The target is a DUF6527 family protein from Acinetobacter. Its binding site spans several strands and neighboring loops, where aromatic side chains lie among acidic ones.

Target sequence: MKVQDFDGWYEHKCPGCNELHFIAVDEPFENGQQWTFNRDVNKPTFSPSINIVGKCHYFIKDGFIQYCSDSKHELAGQTIELPDMG

Starting nanobody: QVQLVESGGGLVQPGGSLRLSCAASGFTSSKVIMGWYRQAPGKQRELVARFFSSSRIQYADSVKGRFTISGDNAKNTVYLQMNSLKPEDTAVYYCNAIELGDDGIPRTSDYWGQGTQVTVSS

Predicted starting complex, target first:
């Protein structure tokens, strides 16, 4: 599986940051917006983009991570397959 | 600027207890998620416990029943009570905070403390 469920929140490996990131799908922000997830841990799609300010900005679609050019690492602007969590 | 200050690490015998504290300051948002990670020599950093709210807490399987995370979201402080410590709990323990934006755009900021050493040895 490419994402791991922690009670409705999801973690994935980030090759660009060399660490785990998590996505708080079931917790809306103060304005009521929230990430959506297709519930497929093998080919995950999240919307909208994941933006860790000043660090990493990307989309996850069909099990691929698509890095935005403003990401602060060497994979900025590239698309790669998400690694398995193990 | 955001600061995370850990305390409470040290040397303890197997079966002993320690209480870690992390106080955070400088957030601009009211929604901050805090937790504890650890990294043993030669191993990757791993989740120990994450405090989402008083009713939503996650633990790594290896610490369930022995460690208890608690916190005060209004004070941006989390604690880790570590009981029945084992040599395999020896690691640097890191406080982590994830600040959720409050401007209507889904985004986060990610912060880490400098770490506190916990050593379990006879």
């Amino acid at each position: 599986m490419k994402v791991q469920d922690f009670d409705g929140w999801y973690e994935h490996k980030c090759p660009g940051c060399n660490e785990l990131h998590f996505i708080a799908v079931d917790e809306p922000f103060e304005n009521g917006q929230q990430w959506t997830f297709n519930r497929d841990v093998n080919k995950p799609t999240f919307s909208p983009s994941i933006n860790i300010v000043g660090k990493c900005h990307y989309f996850i679609k069909d099990g691929f991570i698509q890095y935005c050019s403003d990401s602060k690492h060497e994979l900025a602007g590239q698309t790669i397959e998400l690694p398995d969590m193990g | 600027q955001v600061q995370l200050v850990e305390s409470g690490g040290g040397l303890v015998q197997p079966g002993g207890s320690l209480r870690l504290s992390c106080a955070a300051s400088g957030f601009t948002s009211s929604k901050v998620i805090m937790g504890w990670y650890r990294q043993a020599p030669g191993k990757q950093r791993e989740l120990v416990a994450r405090f989402f709210s008083s009713s939503r807490i996650q633990y790594a399987d290896s610490v369930k029943g022995r460690f208890t995370i608690s916190g005060d979201n209004a004070k941006n402080t989390v604690y880790l009570q570590m009981n029945s410590l084992k040599p395999e709990d020896t690691a640097v323990y890191y406080c982590n905070a994830i600040e959720l934006g409050d401007d209507g755009i889904p985004r986060t900021s990610d912060y880490w403390g400098q770490g506190t050493q916990v050593t379990v040895s006879s």

Numbering is sequential along each chain, with no antibody scheme. Initially, the binder's CDR1 meets target W9 and the E27 loop, CDR2 covers F6, D7, W9 and F22, and CDR3 pairs with the backbone at N51 and V53. All structures are computed, and every effect on binding is a judgment drawn from a predicted interface, with nothing measured.

## Round 1: CDR2 and position 100

With F52M, R56G and L100K, the nanobody is expected to be a weaker binder, so the starting design remains the parent sequence. The original side chains rest on target W9, D7 and F29, respectively. The variant cannot be placed reliably, leaving the cause unclear.

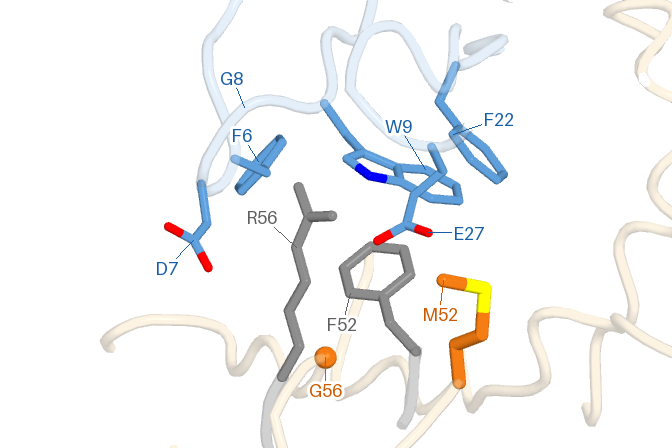
F52M and R56G overlaid on the earlier pose near target F6, D7 and W9, with old side chains gray, new ones orange and target residues blue. Throughout, dashed lines are the polar contacts of just the one model drawn; only those that persist from model to model count as bonds in the text.

## Round 2: CDR2 and position 104

R50H, F52M, S53N and G104S greatly improve the modelled interface and are carried forward. Binder H50 reaches target W9 as well as F22, while M52 preserves its predecessor's W9 contact. Binder position 53 still lacks a consistent partner, and S104 keeps a backbone hydrogen bond to target Q33. A compact ring may suit this aromatic patch better than arginine, although no mutation is isolated here.

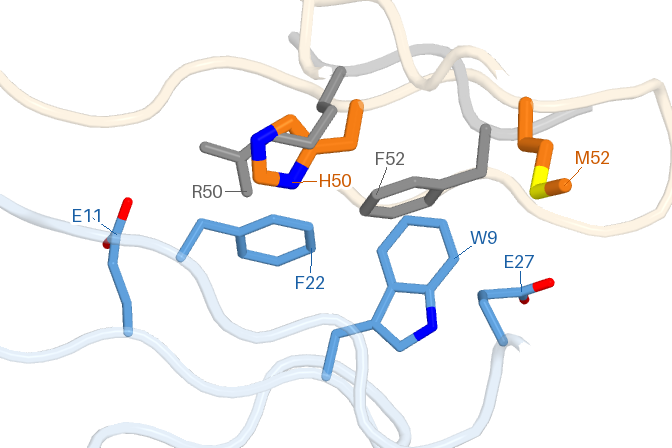
F52M and R50H beside target W9, E11 and F22.

## Round 3: CDR3 and position 30

The modelled interface deteriorates with S30G, L100R, I105V and T108V, which are dropped. Binder R100 adds backbone hydrogen bonds to target E27 and P28, and V108 trades target F29 for I52. However, the binder shifts, and its positions 30, 31 and 37 lose hydrogen bonds, perhaps outweighing the gains.

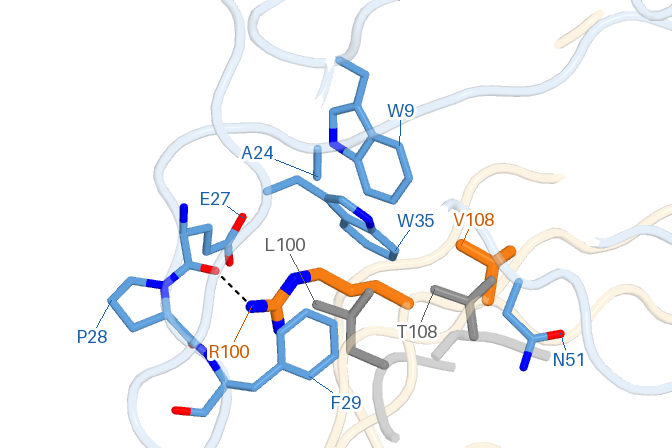
T108V and L100R with target E27, F29, W35 and N51.

## Round 4: All three CDRs

S30Y, M52D, D103E and P106L are expected to give a much weaker binder and are discarded. No dependable pose emerges. Plausible costs are placing a charge against target W9 and replacing the rigid proline nestled among target F29, Q33, W35 and P48.

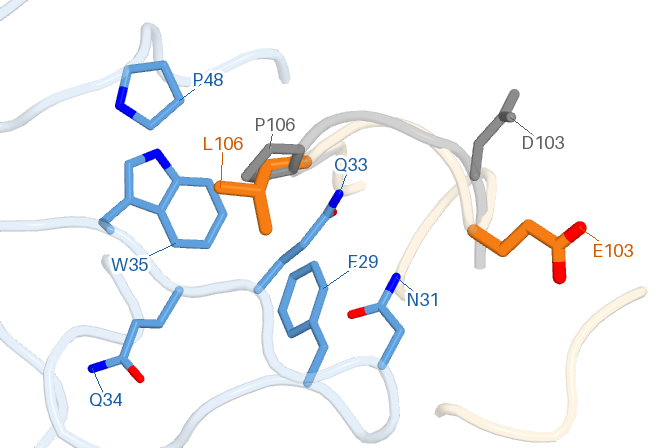
P106L and D103E near target F29, N31, W35 and P48.

## Round 5: Positions 56, 58 and 100

R56G, Q58H and L100K improve the modelled interface and join the parent sequence. The pose shifts as binder G56 gives up a salt bridge to target D7, while H58 hydrogen-bonds to E11 and contacts L20. Binder K100 retains target F29 and adds W9, A24 and hydrogen bonds to the E27 and P28 backbone. R56G and L100K also appear in round 1, so their value probably depends on the surrounding sequence.

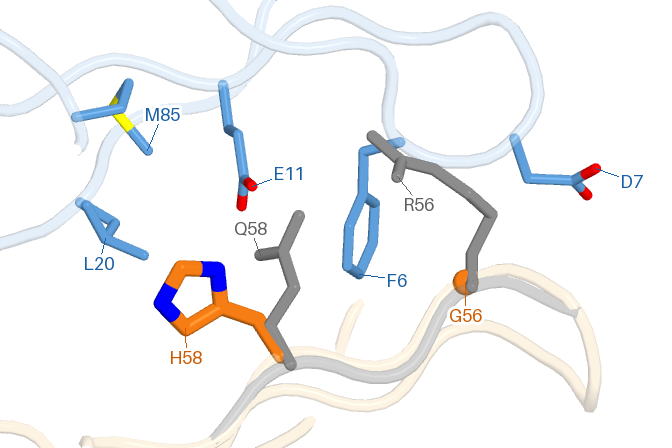
Q58H and R56G near target F6, D7, E11 and L20, with the old binder overlaid on the new pose.

## Round 6: Position 109

S109V alone is expected to make a stronger binder and is kept. Serine only grazes target V53, whereas valine sits against it, suggesting a useful hydrophobic match. Elsewhere, binder K100 gains a salt bridge to target E27 and loses its hydrogen bond to P28.

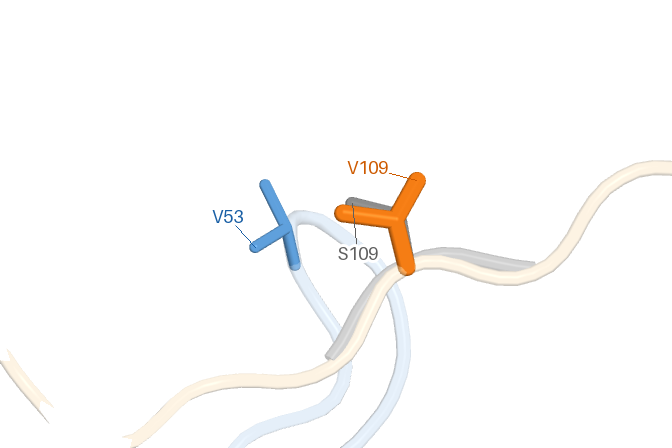
S109V beside target V53.

## Round 7: Position 56

With the reversal G56R, the modelled interface deteriorates, so glycine stays. Arginine makes fuller contact with target F6 and D7, but binder V109 loses target V53. Bulk here may disturb how the rest of the nanobody sits.

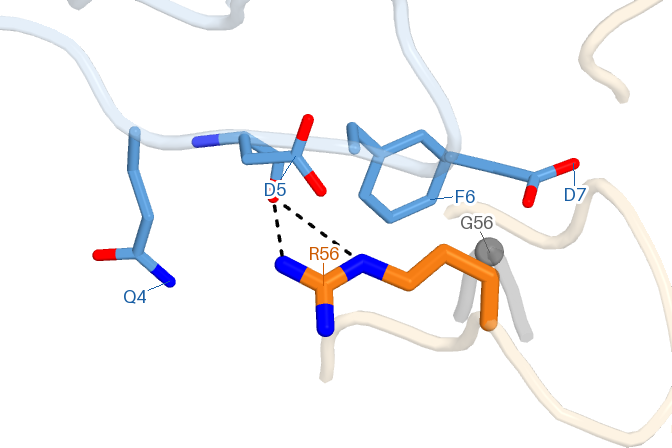
G56R near target Q4, D5, F6 and D7.

## Round 8: Positions 98, 108 and 109

A much weaker binder is expected from I98Y, T108V and V109L, and none is retained. Binder Y98 extends beyond target F22 to W9, H21 and I52, and V108 also reaches I52. These additions may crowd the interface, since binder K100 loses its salt bridge and R107 leaves target N51.

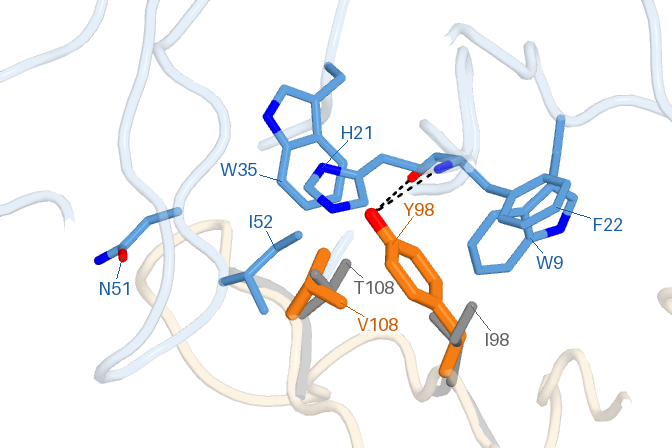
T108V and I98Y among target W9, F22, W35 and I52.

## Round 9: Positions 31, 106 and 108

Under K31M, P106Y and T108A, the modelled interface deteriorates sharply, and the parent sequence stands. Binder Y106 adds target Q34, but A108 no longer reaches W35. Binder positions 31 and 100 both lose their salt bridges to target E27, a likely part of the cost.

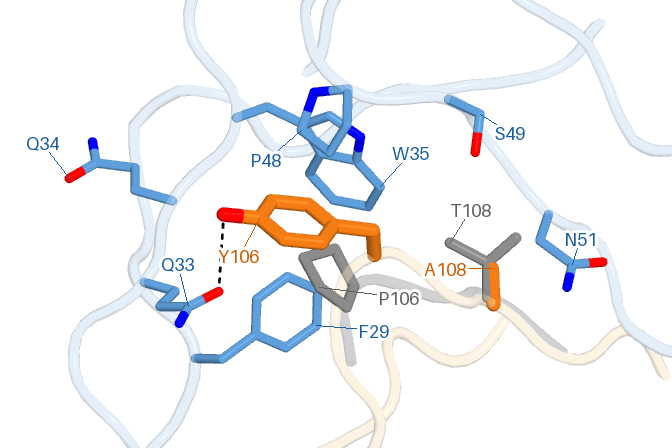
P106Y and T108A with target Q34, W35, P48 and N51.

## Round 10: Positions 31, 100 and 101

The variant carrying K31I, K100A and G101L is expected to be a far weaker binder and is set aside. Binder I31 and A100 touch target W9 and F29, while L101 remains peripheral. Neither lysine replacement can pair with target E27, suggesting that hydrophobic contact alone is insufficient here.

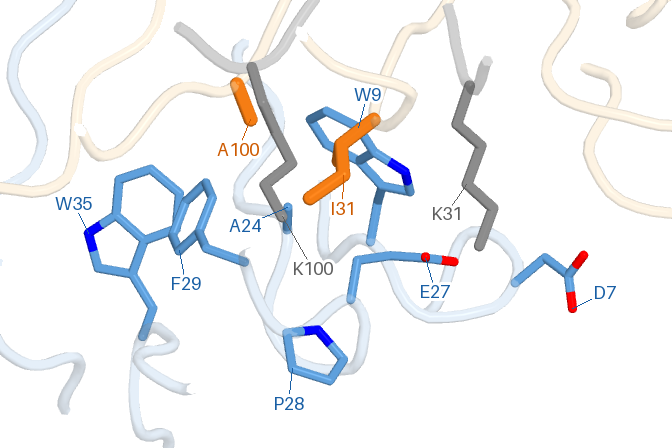
K100A and K31I near target W9, E27 and F29.

## Round 11: Position 50

H50R by itself makes the modelled interface deteriorate greatly, so histidine remains. In the parent sequence, its ring lies against target F6, L20 and F22. The arginine variant has no trustworthy pose, but a long, charged side chain plausibly fits this hydrophobic patch poorly.

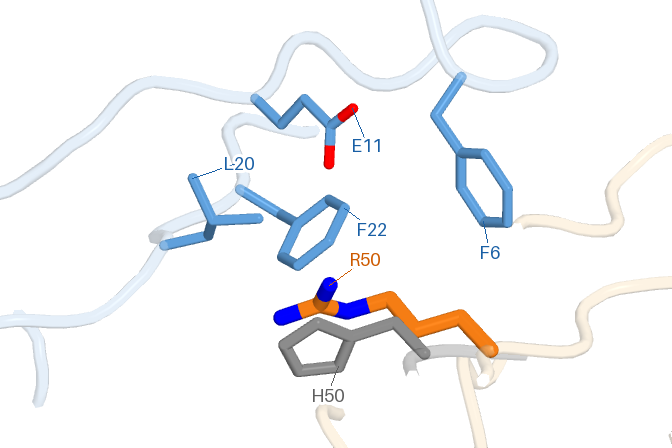
H50R with target F6, E11, L20 and F22.

## Round 12: Positions 50, 53 and 106

Combining H50R, N53S and P106Y is expected to yield a much weaker binder, and the set is dropped. Binder R50 forms a salt bridge with target E11 but loses L20. Binder S53 still bonds to target D7, and Y106 adds Q34. Given round 11, H50R could account for the decline.

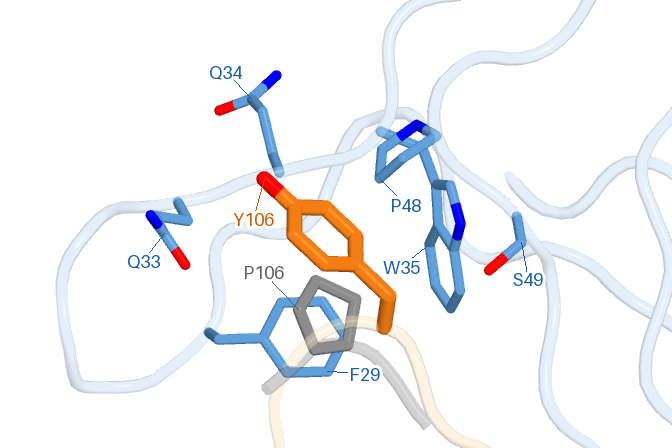
P106Y among target F29, Q33, Q34, W35 and P48.

## Round 13: Positions 33, 56, 57 and 103

The modelled interface deteriorates markedly with I33Q, G56A, I57L and D103N, so none advances. Binder Q33 puts a polar amide against target F6, W9 and F22, probably a poorer match than isoleucine. Binder A56 gains contact with target F6 and D7, but H58 loses L20 and K100 loses its salt bridge.

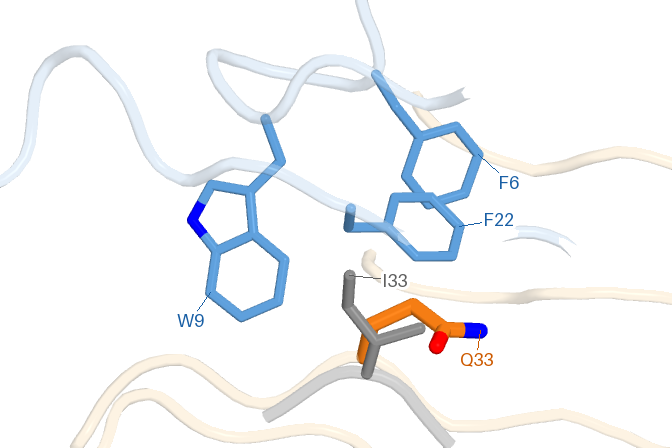
I33Q against target F6, W9 and F22.

## Round 14: Positions 50, 52 and 100

Restoring starting residues through H50R, M52F and K100L is expected to give a far weaker binder, leaving the parent sequence unchanged. Binder F52 makes broader contact, but R50 only brushes target E11 and F22, and L100 cannot bond to E27. The result agrees with the other H50R variants.

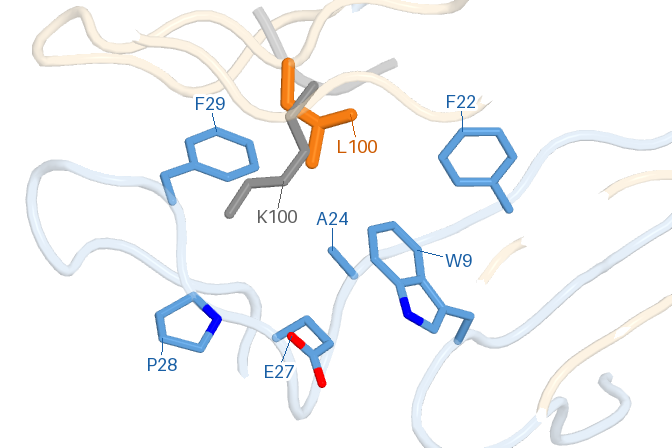
K100L near target W9, F22, E27 and F29.

## Round 15: Positions 51 and 107 to 109

F51L, R107Y, T108I and V109F cause the modelled interface to deteriorate substantially and are discarded. The new CDR3 residues preserve contact with target N51 and V53, including the backbone pairing, so local contacts explain little. Further away, binder K100 loses its salt bridge and P106 loses target Q33.

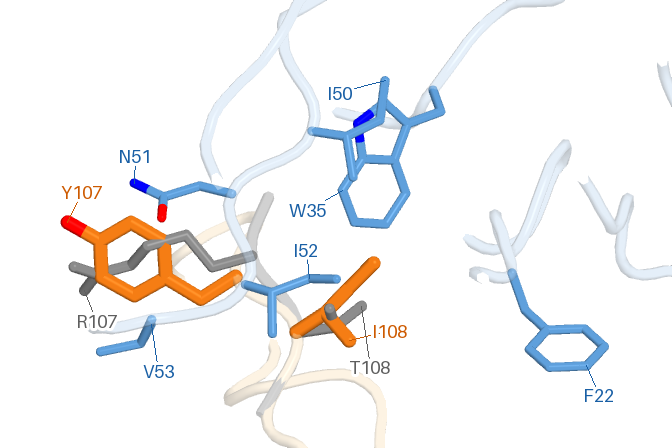
T108I and R107Y beside target W35, N51, I52 and V53.

## Round 16: Position 58

H58A is expected to produce a weaker binder, so histidine is retained. Alanine loses the hydrogen bond to target E11 and the contact with L20. Histidine appears useful because one ring serves both the polar and the hydrophobic neighbor.

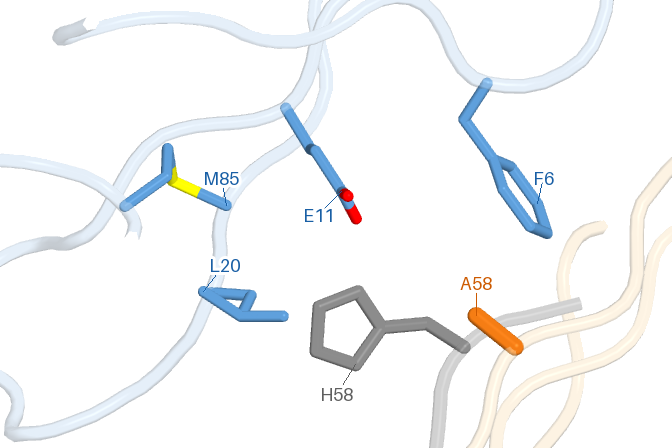
H58A near target F6, E11 and L20.

## Round 17: Positions 104, 106 and 110

With S104G, P106G and D110Y, the modelled interface deteriorates severely, and the parent sequence holds. Binder G106 largely vacates proline's seat among target F29, Q33, W35 and P48. Binder Y110 reaches target E19 and I52 but forfeits the salt bridge to K55. Either loss could matter, as could greater loop flexibility.

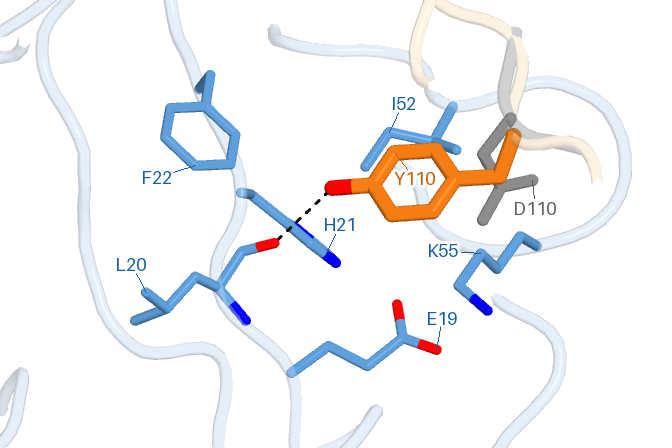
D110Y among target E19, L20, I52 and K55.

## Round 18: Positions 33, 53 and 103

I33W, N53H and D103S are expected to make a much weaker binder and are not adopted. Binder W33 meets the same target aromatics as isoleucine and may be too bulky. Binder H53 loses the hydrogen bond to target D7, and K100 again loses its salt bridge.

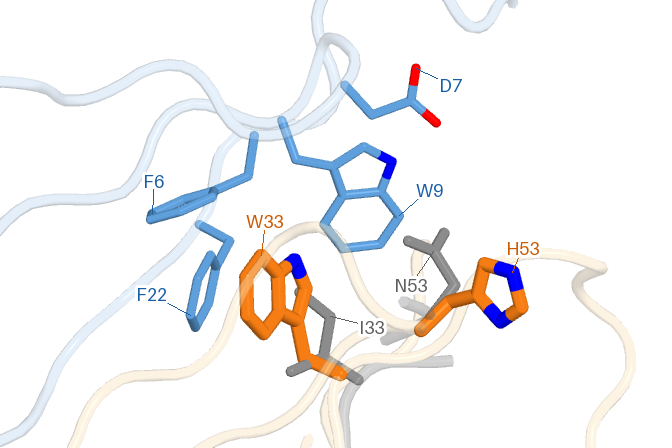
I33W and N53H with target F6, D7, W9 and F22.

## What the predictions favor

The best design comes from round 6 and is expected to be a far stronger binder than the start. It carries R50H, F52M, S53N, R56G, Q58H, L100K, G104S and S109V.

Final sequence: QVQLVESGGGLVQPGGSLRLSCAASGFTSSKVIMGWYRQAPGKQRELVAHFMNSSGIHYADSVKGRFTISGDNAKNTVYLQMNSLKPEDTAVYYCNAIEKGDDSIPRTVDYWGQGTQVTVSS

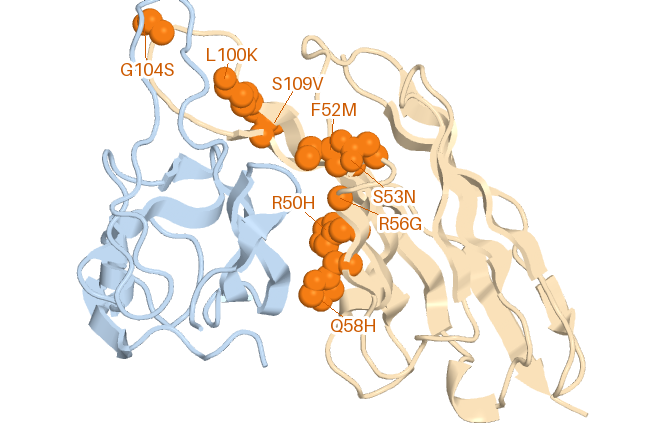
The final complex, with the target pale blue, the binder pale orange and side chains that differ from the start as orange spheres.

The predictions favor moderately sized, largely uncharged side chains over target F6, W9, L20 and F22, supplied by binder I33, H50, M52 and I98. Around this patch they favor partners for the target's acids: binder K31 and K100 for E27, H58 for E11, N53 for D7 and framework R45 for E19. In CDR3, the favored arrangement seats P106 against target W35, pairs the T108 backbone with target N51 and V53, and places hydrophobic V109 on V53 and acidic D110 beside K55.

Single mutations directly support binder H50, G56, H58 and V109, while the other preferences rest on contacts and grouped changes. The predictions argue against arginine at binder position 50 or 56 and alanine at 58. More tentatively, they disfavor extra bulk at 33, 98 or 106 to 109, and changes that break the salt bridges to target E27, even when new contacts appear elsewhere.